Mutating a minibinder against a SprT-like protein

The target is a SprT-like domain-containing protein, and the sequence used here may be just one domain of it. Its binding site is a helical surface bordered by loops, with hydrophobic patches set among charged and polar side chains.

Target sequence: MLYLETTGYNYSQRRCEDIVLWFVAKYLPRHKLDITVNHRGLLREGVYGWCTVQDCDHRPRAFEIELHNRMDPILYTQTLLHELWHVYQHVKGNLKDKGSKRFWKGTDYSLADYSNQPWELEAMEMEIKLYHCYIGLGPESHGKGTPFPNRLTSS

The starting binder is a helical protein of 67 residues: MKELLRKFGLQELQFLLRAYSEAYQETGGDKEEIARMMRAQFESEEDFREFMEKASALFEEYLGAAR

Co-folded model of the target and the binder:
Amino acid sequence: MLYLETTGYNYSQRRCEDIVLWFVAKYLPRHKLDITVNHRGLLREGVYGWCTVQDCDHRPRAFEIELHNRMDPILYTQTLLHELWHVYQHVKGNLKDKGSKRFWKGTDYSLADYSNQPWELEAMEMEIKLYHCYIGLGPESHGKGTPFPNRLTSS
Amino acid sequence: MKELLRKFGLQELQFLLRAYSEAYQETGGDKEEIARMMRAQFESEEDFREFMEKASALFEEYLGAAR
């Protein structure tokens, strides 16, 4: 059972819902999930997106995804899929935040620098794979994008 | 891909992967055309070839349950 809420400005609600419903049906079909996707200006924060656990450290099932508004459809879709993969990582227990510590597959990575964040590398690879899997389903995933997006990261 | 992450950092590597994805979509997966579009992003021929090898491998692993 998925509870999905979309909020914010300058986004396509249909695009957001189509992507989330597709992702959950394919990768998390048997979980009870509460997902909010909020769209706001994020450029001053230096990212296109955030994923935050909303309920608890143990077996989280409630998440907030924040996405920058005014993204072209390709960048939007890849960024949303990136953040949805972090939901997957939390739900499966591969990524776990506990207080100020972050664990990856049971190992404490709280002191890791940017070049050693395996959860982010996995999400970067998965956003590309998921994007092409998603657009292979037909016209609802498509839009015009730029060949070379801005050099901001998704978190 | 971990070696490329260390060389470029998260921000630049994500940019490069997204650029590859866009080129793939625009060309229908034509590796020679993608390579022409991507070459200018690299100063090093070695880095270019390593990136292209790793990126193309990601796309050849068709996404399903396994990732």
């Amino acid at each position: 059972m998925l509870y999905l809420e979309t909020t914010g400005y300058n986004y396509s609600q249909r695009r957001c819902e189509d992507i989330v419903l597709w992702f959950v049906a394919k990768y998390l079909p048997r979980h009870k999930l509460d997902i909010t996707v909020n769209h706001r200006g994020l450029l001053r924060e230096g990212v296109y997106g955030w994923c935050t656990v909303q309920d608890c450290d143990h077996r989280p099932r409630a998440f907030e995804i924040e996405l920058h508004n005014r993204m072209d459809p390709i960048l939007y879709t890849q960024t949303l899929l990136h953040e949805l993969w972090h939901v997957y990582q939390h739900v499966k227990g591969n990524l776990k935040d506990k207080g100020s510590k972050r664990f990856w597959k049971g190992t404490d990575y709280s002191l890791a620098d940017y070049s050693n964040q395996p959860w982010e590398l996995e999400a970067m690879e998965m956003e590309i794979k998921l994007y092409h899997c998603y657009i292979g389903l037909g016209p609802e995933s498509h839009g015009k994008g730029t060949p070379f997006p801005n050099r901001l990261t998704s978190s | 891909m971990k070696e490329l992450l260390r060389k470029f950092g998260l921000q630049e590597l994500q940019f490069l992967l997204r650029a590859y994805s866009e080129a793939y979509q625009e060309t229908g997966g034509d590796k020679e055309e993608i390579a022409r579009m991507m070459r200018a992003q690299f100063e090093s021929e070695e880095d270019f070839r390593e990136f292209m090898e790793k990126a193309s491998a990601l796309f050849e692993e068709y996404l399903g349950a396994a990732r």

All structures and binding effects described here are predicted by computation, not measured in experiments.

The binder's second helix supplies most of the starting interface, running past target M124, E127, I128 and H132 and alongside the target loop from P147 to R151. The first and fourth helices add flanking contacts. Each variant carries mutations in the binder and is compared with the parent, the best design so far. Mutations are carried forward only when a variant becomes the new parent.

The first variant changes L to I at position 10, and predicted affinity decreases. The leucine, early in the second helix, rests against target Y114, E120 and M124. Isoleucine is just as large but branches closer to the backbone, so shape may matter here, although the variant cannot be placed reliably on the target.

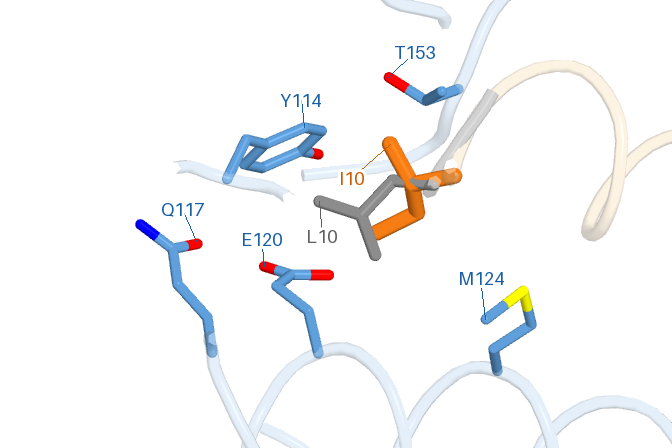
L to I at position 10, with the old side chain in gray, the new one in orange, and target residues including Y114, E120 and M124 in blue. Throughout, dashed lines are the polar contacts of just the one model drawn; some don't hold up in repeat predictions, and the text doesn't count them.

Changing F to Y at both positions 15 and 59 is predicted to impair binding. In the parent, F15 lies against target F148, P149 and R151, while F59, in the fourth helix, covers target I128 and H132. Each tyrosine adds a hydroxyl that could be costly to bury, but the modelled complex is uncertain and neither mutation can be singled out.

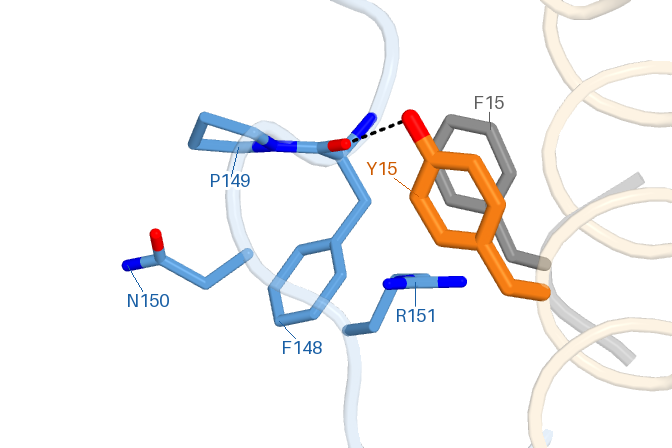
F to Y at position 15, beside target F148, P149, N150 and R151.

F to Q at position 15, made alone, is expected to hurt. A flexible polar amide replaces the ring that meets the target loop. No dependable binding geometry emerges, so it is only an inference that this parent benefits from an aromatic side chain here.

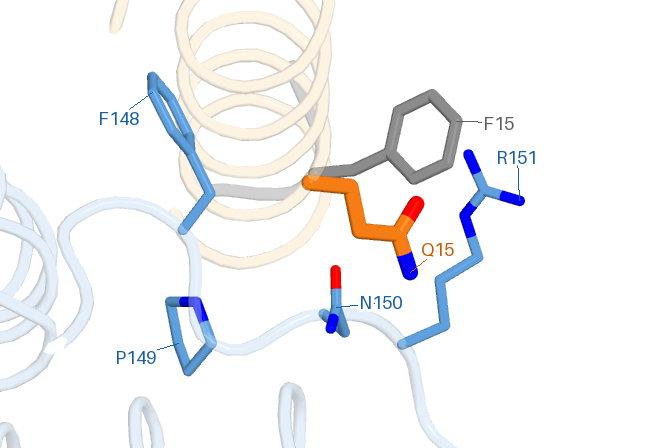
F to Q at position 15, with the target loop from F148 to R151.

With L to Y at position 17, predicted affinity decreases sharply. This leucine, midway along the second helix, only grazes target M124 and I128. Light contact need not mean spare room: tyrosine may be too bulky or too polar for the space, though the variant's placement is too uncertain to tell.

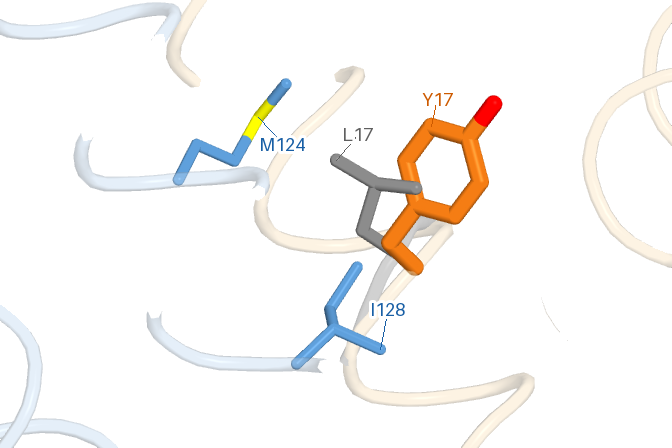
L to Y at position 17, facing target M124 and I128.

E to R at position 22 produces a large increase in predicted affinity. The glutamate, late in the second helix, touches only target P147. Arginine forms a salt bridge with target D72 and lies against target I74, T146 and P149. It probably helps twice over, with a positive tip that complements the acid and a long stem that packs against nonpolar surface. This variant becomes the parent.

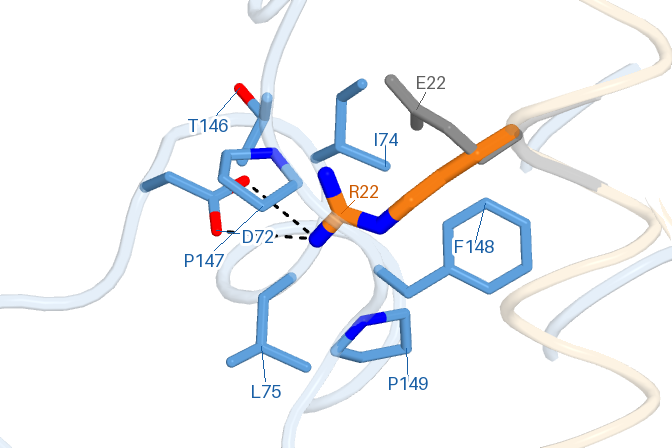
E to R at position 22, among target D72, I74, T146, P147 and P149.

Combining Q to D at position 11 with F to Y at position 15 leaves predicted affinity about the same. Binder Q11 hydrogen bonds to the backbone of target R151 and touches target T153, and binder F15 leans on the same loop. Neither replacement keeps a stable contact, and binder L5 loses target S115. The contacts do not explain why this costs so little. The parent stays.

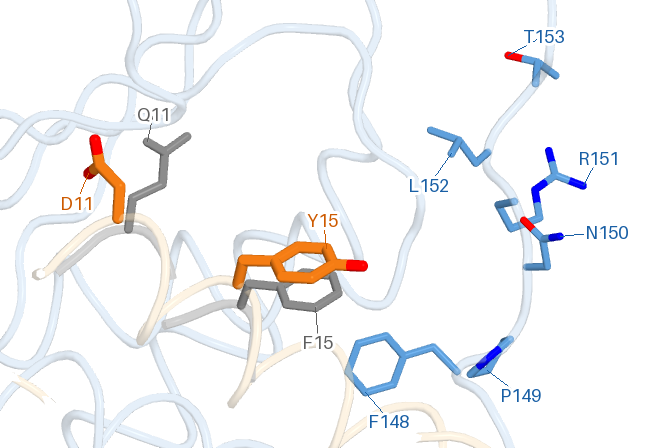
Q to D at position 11 and F to Y at position 15, along target F148 to T153.

A variant with R to Y at position 22 is inferior by the score. Tyrosine rests on target T146 and P147 but gives up the salt bridge to D72 and the packing against I74 and P149. A neutral ring apparently cannot replace what arginine offers.

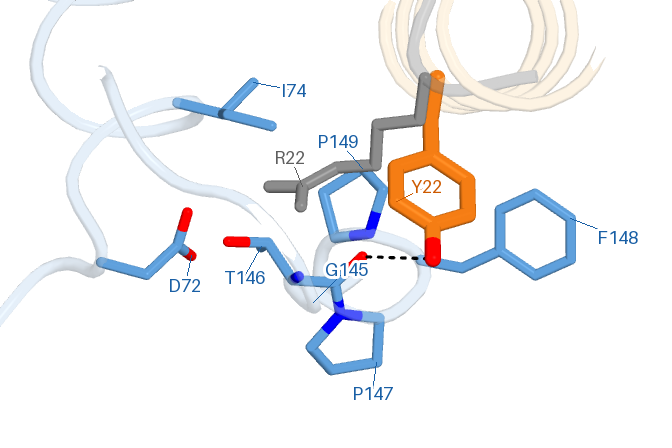
R to Y at position 22, near target D72, I74, T146 and P147.

R to D at position 22 is predicted to impair binding severely. Aspartate only brushes target I74 and Q78, and binder Q25 stops packing against target Y131. Short and negative, aspartate loses arginine's reach and may also be repelled by target D72, which would explain why it fares worse than tyrosine.

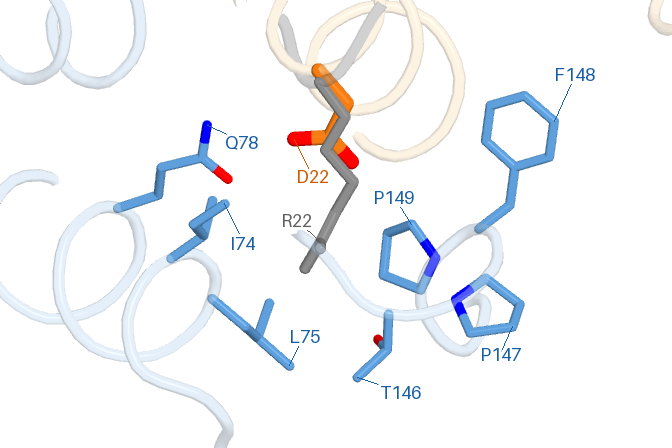
R to D at position 22, with target I74, Q78 and the loop from T146 to P149.

When S to E at position 21 is paired with Q to K at position 25, predicted affinity decreases. Toward the end of the second helix, serine hydrogen bonds to target Q78 and H132, and glutamine to target Y131. The new glutamate keeps the H132 bond and touches Y131, while the lysine leaves target Y131 and I135 for I74. Binder M1, Q14 and L58 also lose contacts, suggesting that the pair shifts how the whole binder sits.

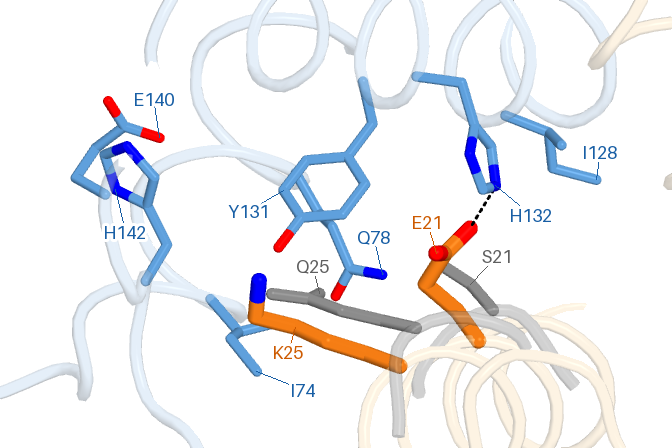
S to E at position 21 and Q to K at position 25, near target I74, Q78, Y131 and H132.

Q to Y at position 41 makes no clear difference to predicted binding. The glutamine, in the third helix, touches target F148, whereas tyrosine finds no lasting partner. That peripheral contact seems to contribute little, and the mutation is not kept.

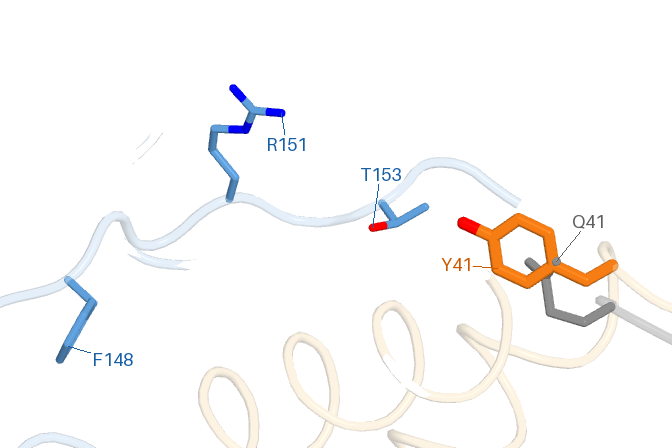
Q to Y at position 41, with target F148, R151 and T153.

Predicted affinity is essentially unchanged by L to V at position 17. Valine packs against target I128, which leucine only skims, and binder L63 gains target H132 as binder L5 loses target L121. Position 17 appears to accept a smaller aliphatic residue more readily than a large ring. The parent retains leucine.

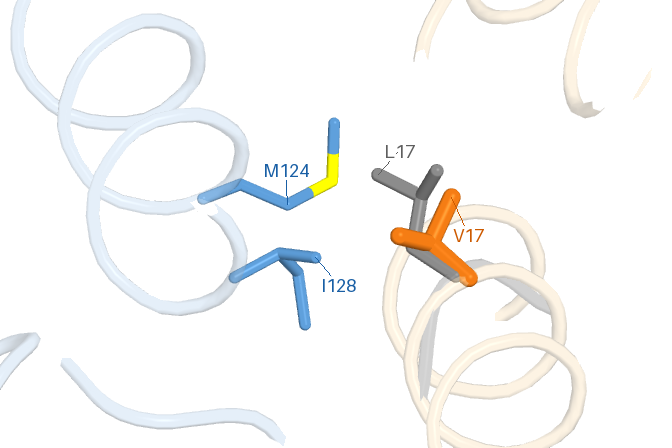
L to V at position 17, opposite target M124 and I128.

L to F at position 5, together with L to V at position 63, is predicted to improve binding. In the first helix, phenylalanine meets target S115 and L121, as leucine does, but offers a broader face. In the fourth, valine touches target H132, where leucine has no consistent contact. Better packing on either flank could account for the gain, and the two effects cannot be separated. Both mutations pass into the new parent.

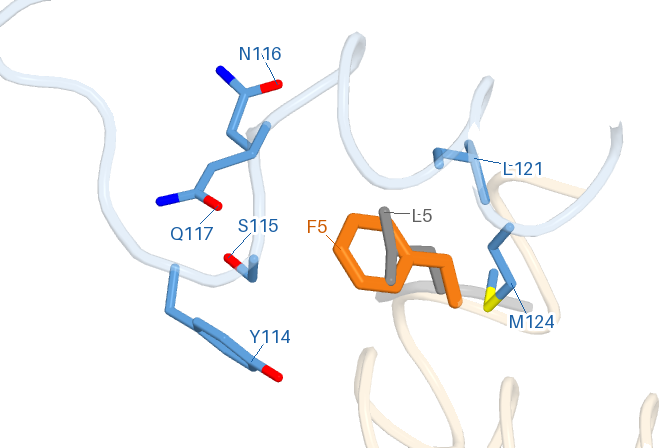
L to F at position 5, beside target S115, Q117, L121 and M124.

With Q to L at position 14, predicted affinity increases. This second-helix glutamine touches target M124 and hydrogen bonds to target E127. Leucine gives up that bond, keeps M124 and adds target H82. Elsewhere, binder K2, F15 and L17 gain packing, while binder S21 loses its bond to target Q78. A polar group must shed water to enter an interface, so nonpolar packing may be worth more here than the hydrogen bond it replaces. This variant is now the parent.

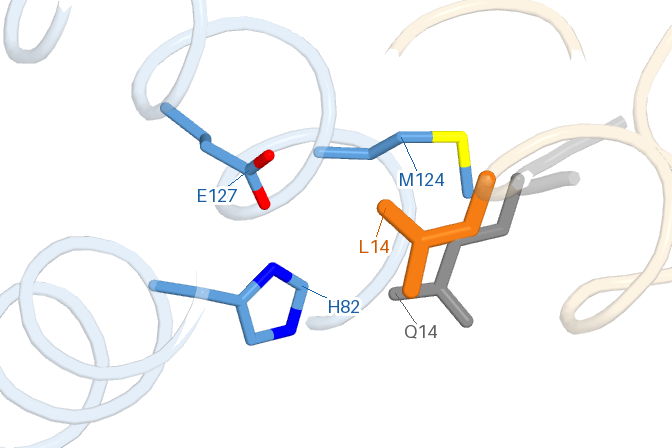
Q to L at position 14, among target H82, M124 and E127.

The pairing of R to L at position 22 with L to F at position 58 is expected to hurt. Leucine at 22 touches target T146 and F148 but cannot pair with D72. Phenylalanine at 58, in the fourth helix, keeps the existing contacts with target E125 and I128. Several other contacts shift, but the earlier single mutations at 22 make the lost arginine the likelier cause.

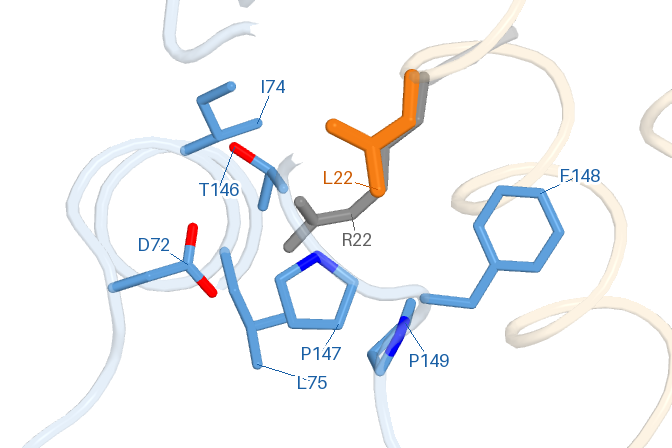
R to L at position 22, near target D72, I74, T146 and F148.

A to L at position 19 is level with the parent by the score. Either side chain reaches from the second helix to target F148, so the added bulk finds no new partner, and binder Y24 loses touch with target H132. Alanine stays.

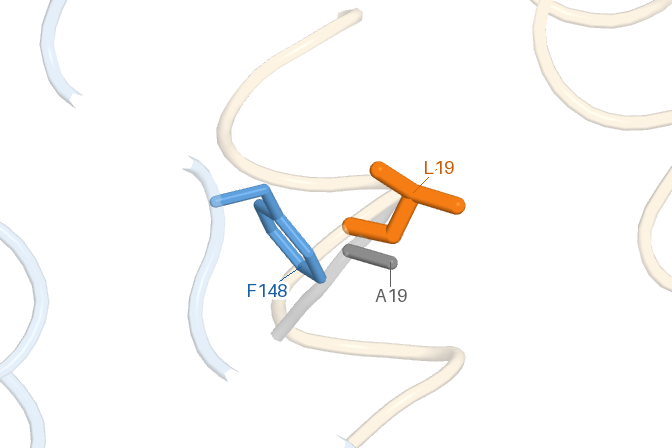
A to L at position 19, next to target F148.

M to G at position 1 with E to R at position 12 causes a large decrease in predicted affinity. The terminal methionine lies on target L121 and E125, whereas glycine hardly reaches L121. In the second helix, the glutamate's salt bridge to target R151 disappears, and arginine brings a like charge with no stable contact. Binder L14 and F15 lose packing too, and a new hydrogen bond from binder Y62 to target E125 does not compensate. Either mutation, or both, could be responsible.

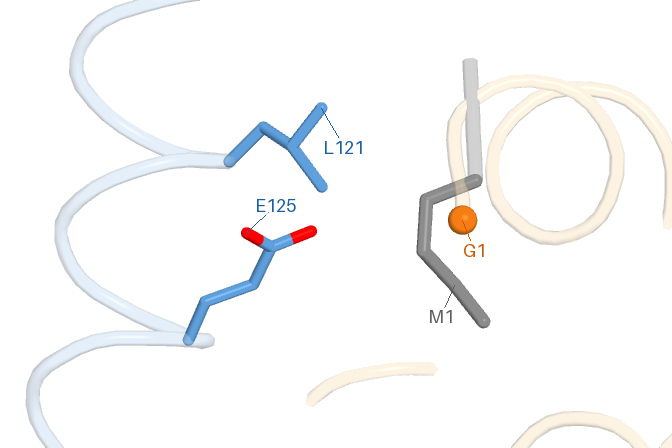
M to G at position 1, with target L121 and E125.

A variant carrying Y to S at position 24 and L to H at position 58 is far inferior by the score. The tyrosine, late in the second helix, leans on target H132, a contact serine does not hold. Histidine at 58 keeps target E125 but loses the hydrophobic I128, and binder K2, L14 and F15 also shed contacts. Together the mutations probably strip too much nonpolar cover from the target helix.

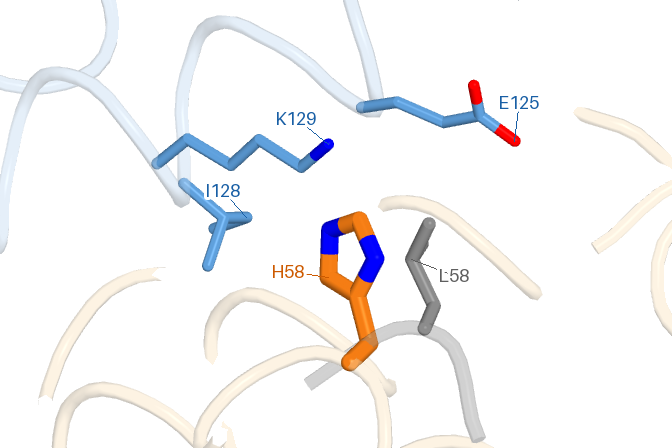
L to H at position 58, facing target E125, I128 and K129.

R to N at position 18, combined with V to Y at position 63, is predicted to impair binding greatly. In the parent, R18 extends from the middle of the second helix past target L75 and Q78 and forms a salt bridge with target E127, while binder V63 touches target H132. Asparagine lacks arginine's length and charge, and tyrosine may crowd the histidine, but there is no trustworthy model of the complex to confirm either idea.

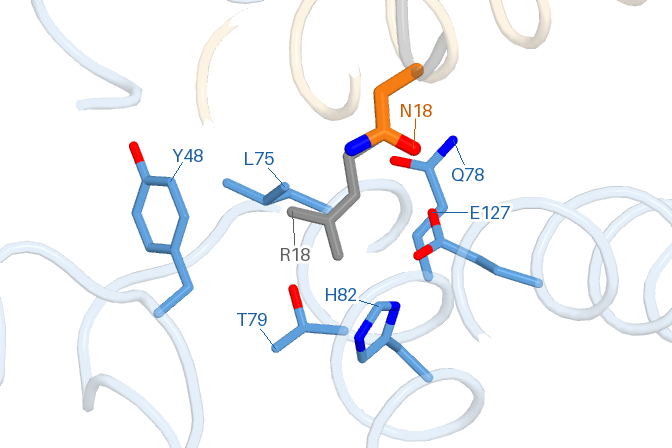
R to N at position 18, with the variant laid onto the parent's pose near target L75, Q78 and E127.

Changing R to I at position 18 and S to D at position 21 is expected to hurt substantially. Isoleucine cannot make the salt bridge to target E127, and aspartate adds a negative charge where serine hydrogen bonds to target H132. The variant's position on the target is again unresolved. Both variants lacking R18 fare much worse, which suggests that it matters, although each carries a second mutation.

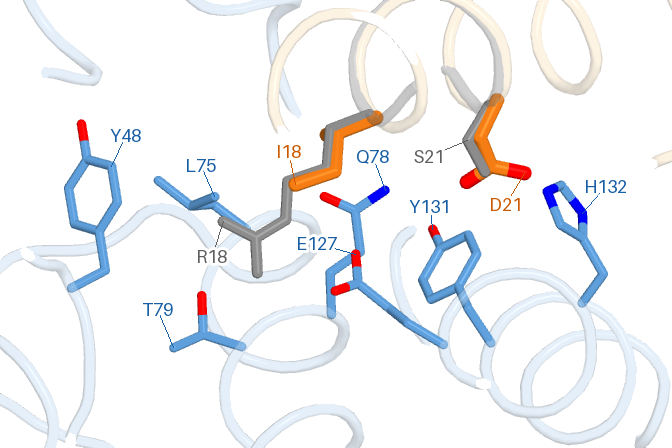
R to I at position 18 and S to D at position 21, laid onto the parent's pose near target Q78, E127, Y131 and H132.

The best design overall carries L to F at position 5, Q to L at position 14, E to R at position 22 and L to V at position 63. Its predicted affinity is far higher than that of the starting binder, and its interface is modelled with confidence.

Final sequence: MKELFRKFGLQELLFLLRAYSRAYQETGGDKEEIARMMRAQFESEEDFREFMEKASALFEEYVGAAR

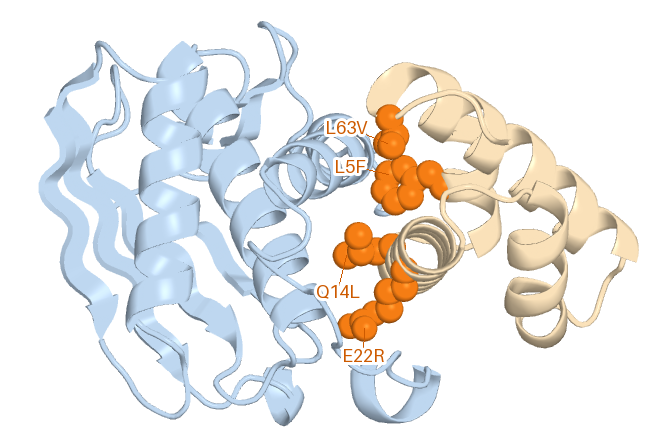
The final complex, with the target in pale blue, the binder in pale orange and the side chains that differ from the start as orange spheres.

The predictions favor a binder whose second helix combines nonpolar packing with charges that complement the target. The clearest preference is arginine at position 22, reaching target D72, followed by leucine at 14, against target H82 and M124. Leucine is preferred to isoleucine at 10, and either leucine or valine suits 17. With less certainty, because the evidence comes from paired mutations, the predictions favor arginine at 18 for target E127, glutamate at 12 for target R151, and neutral hydrogen-bonding residues at 21 and 25.

Around that core, the favored design covers target L121 with binder M1 and F5, and target I128 and H132 with binder Y24, L58, F59 and V63, though none of these is tested alone. Binder positions 11, 19 and 41 tolerate the substitutions tried. The changes to avoid, by these predictions, are an acidic or neutral residue at 22, tyrosine at 17, glutamine at 15, and combinations that remove the salt bridges at 12 or 18 or replace the flanking hydrophobic side chains with small or polar ones.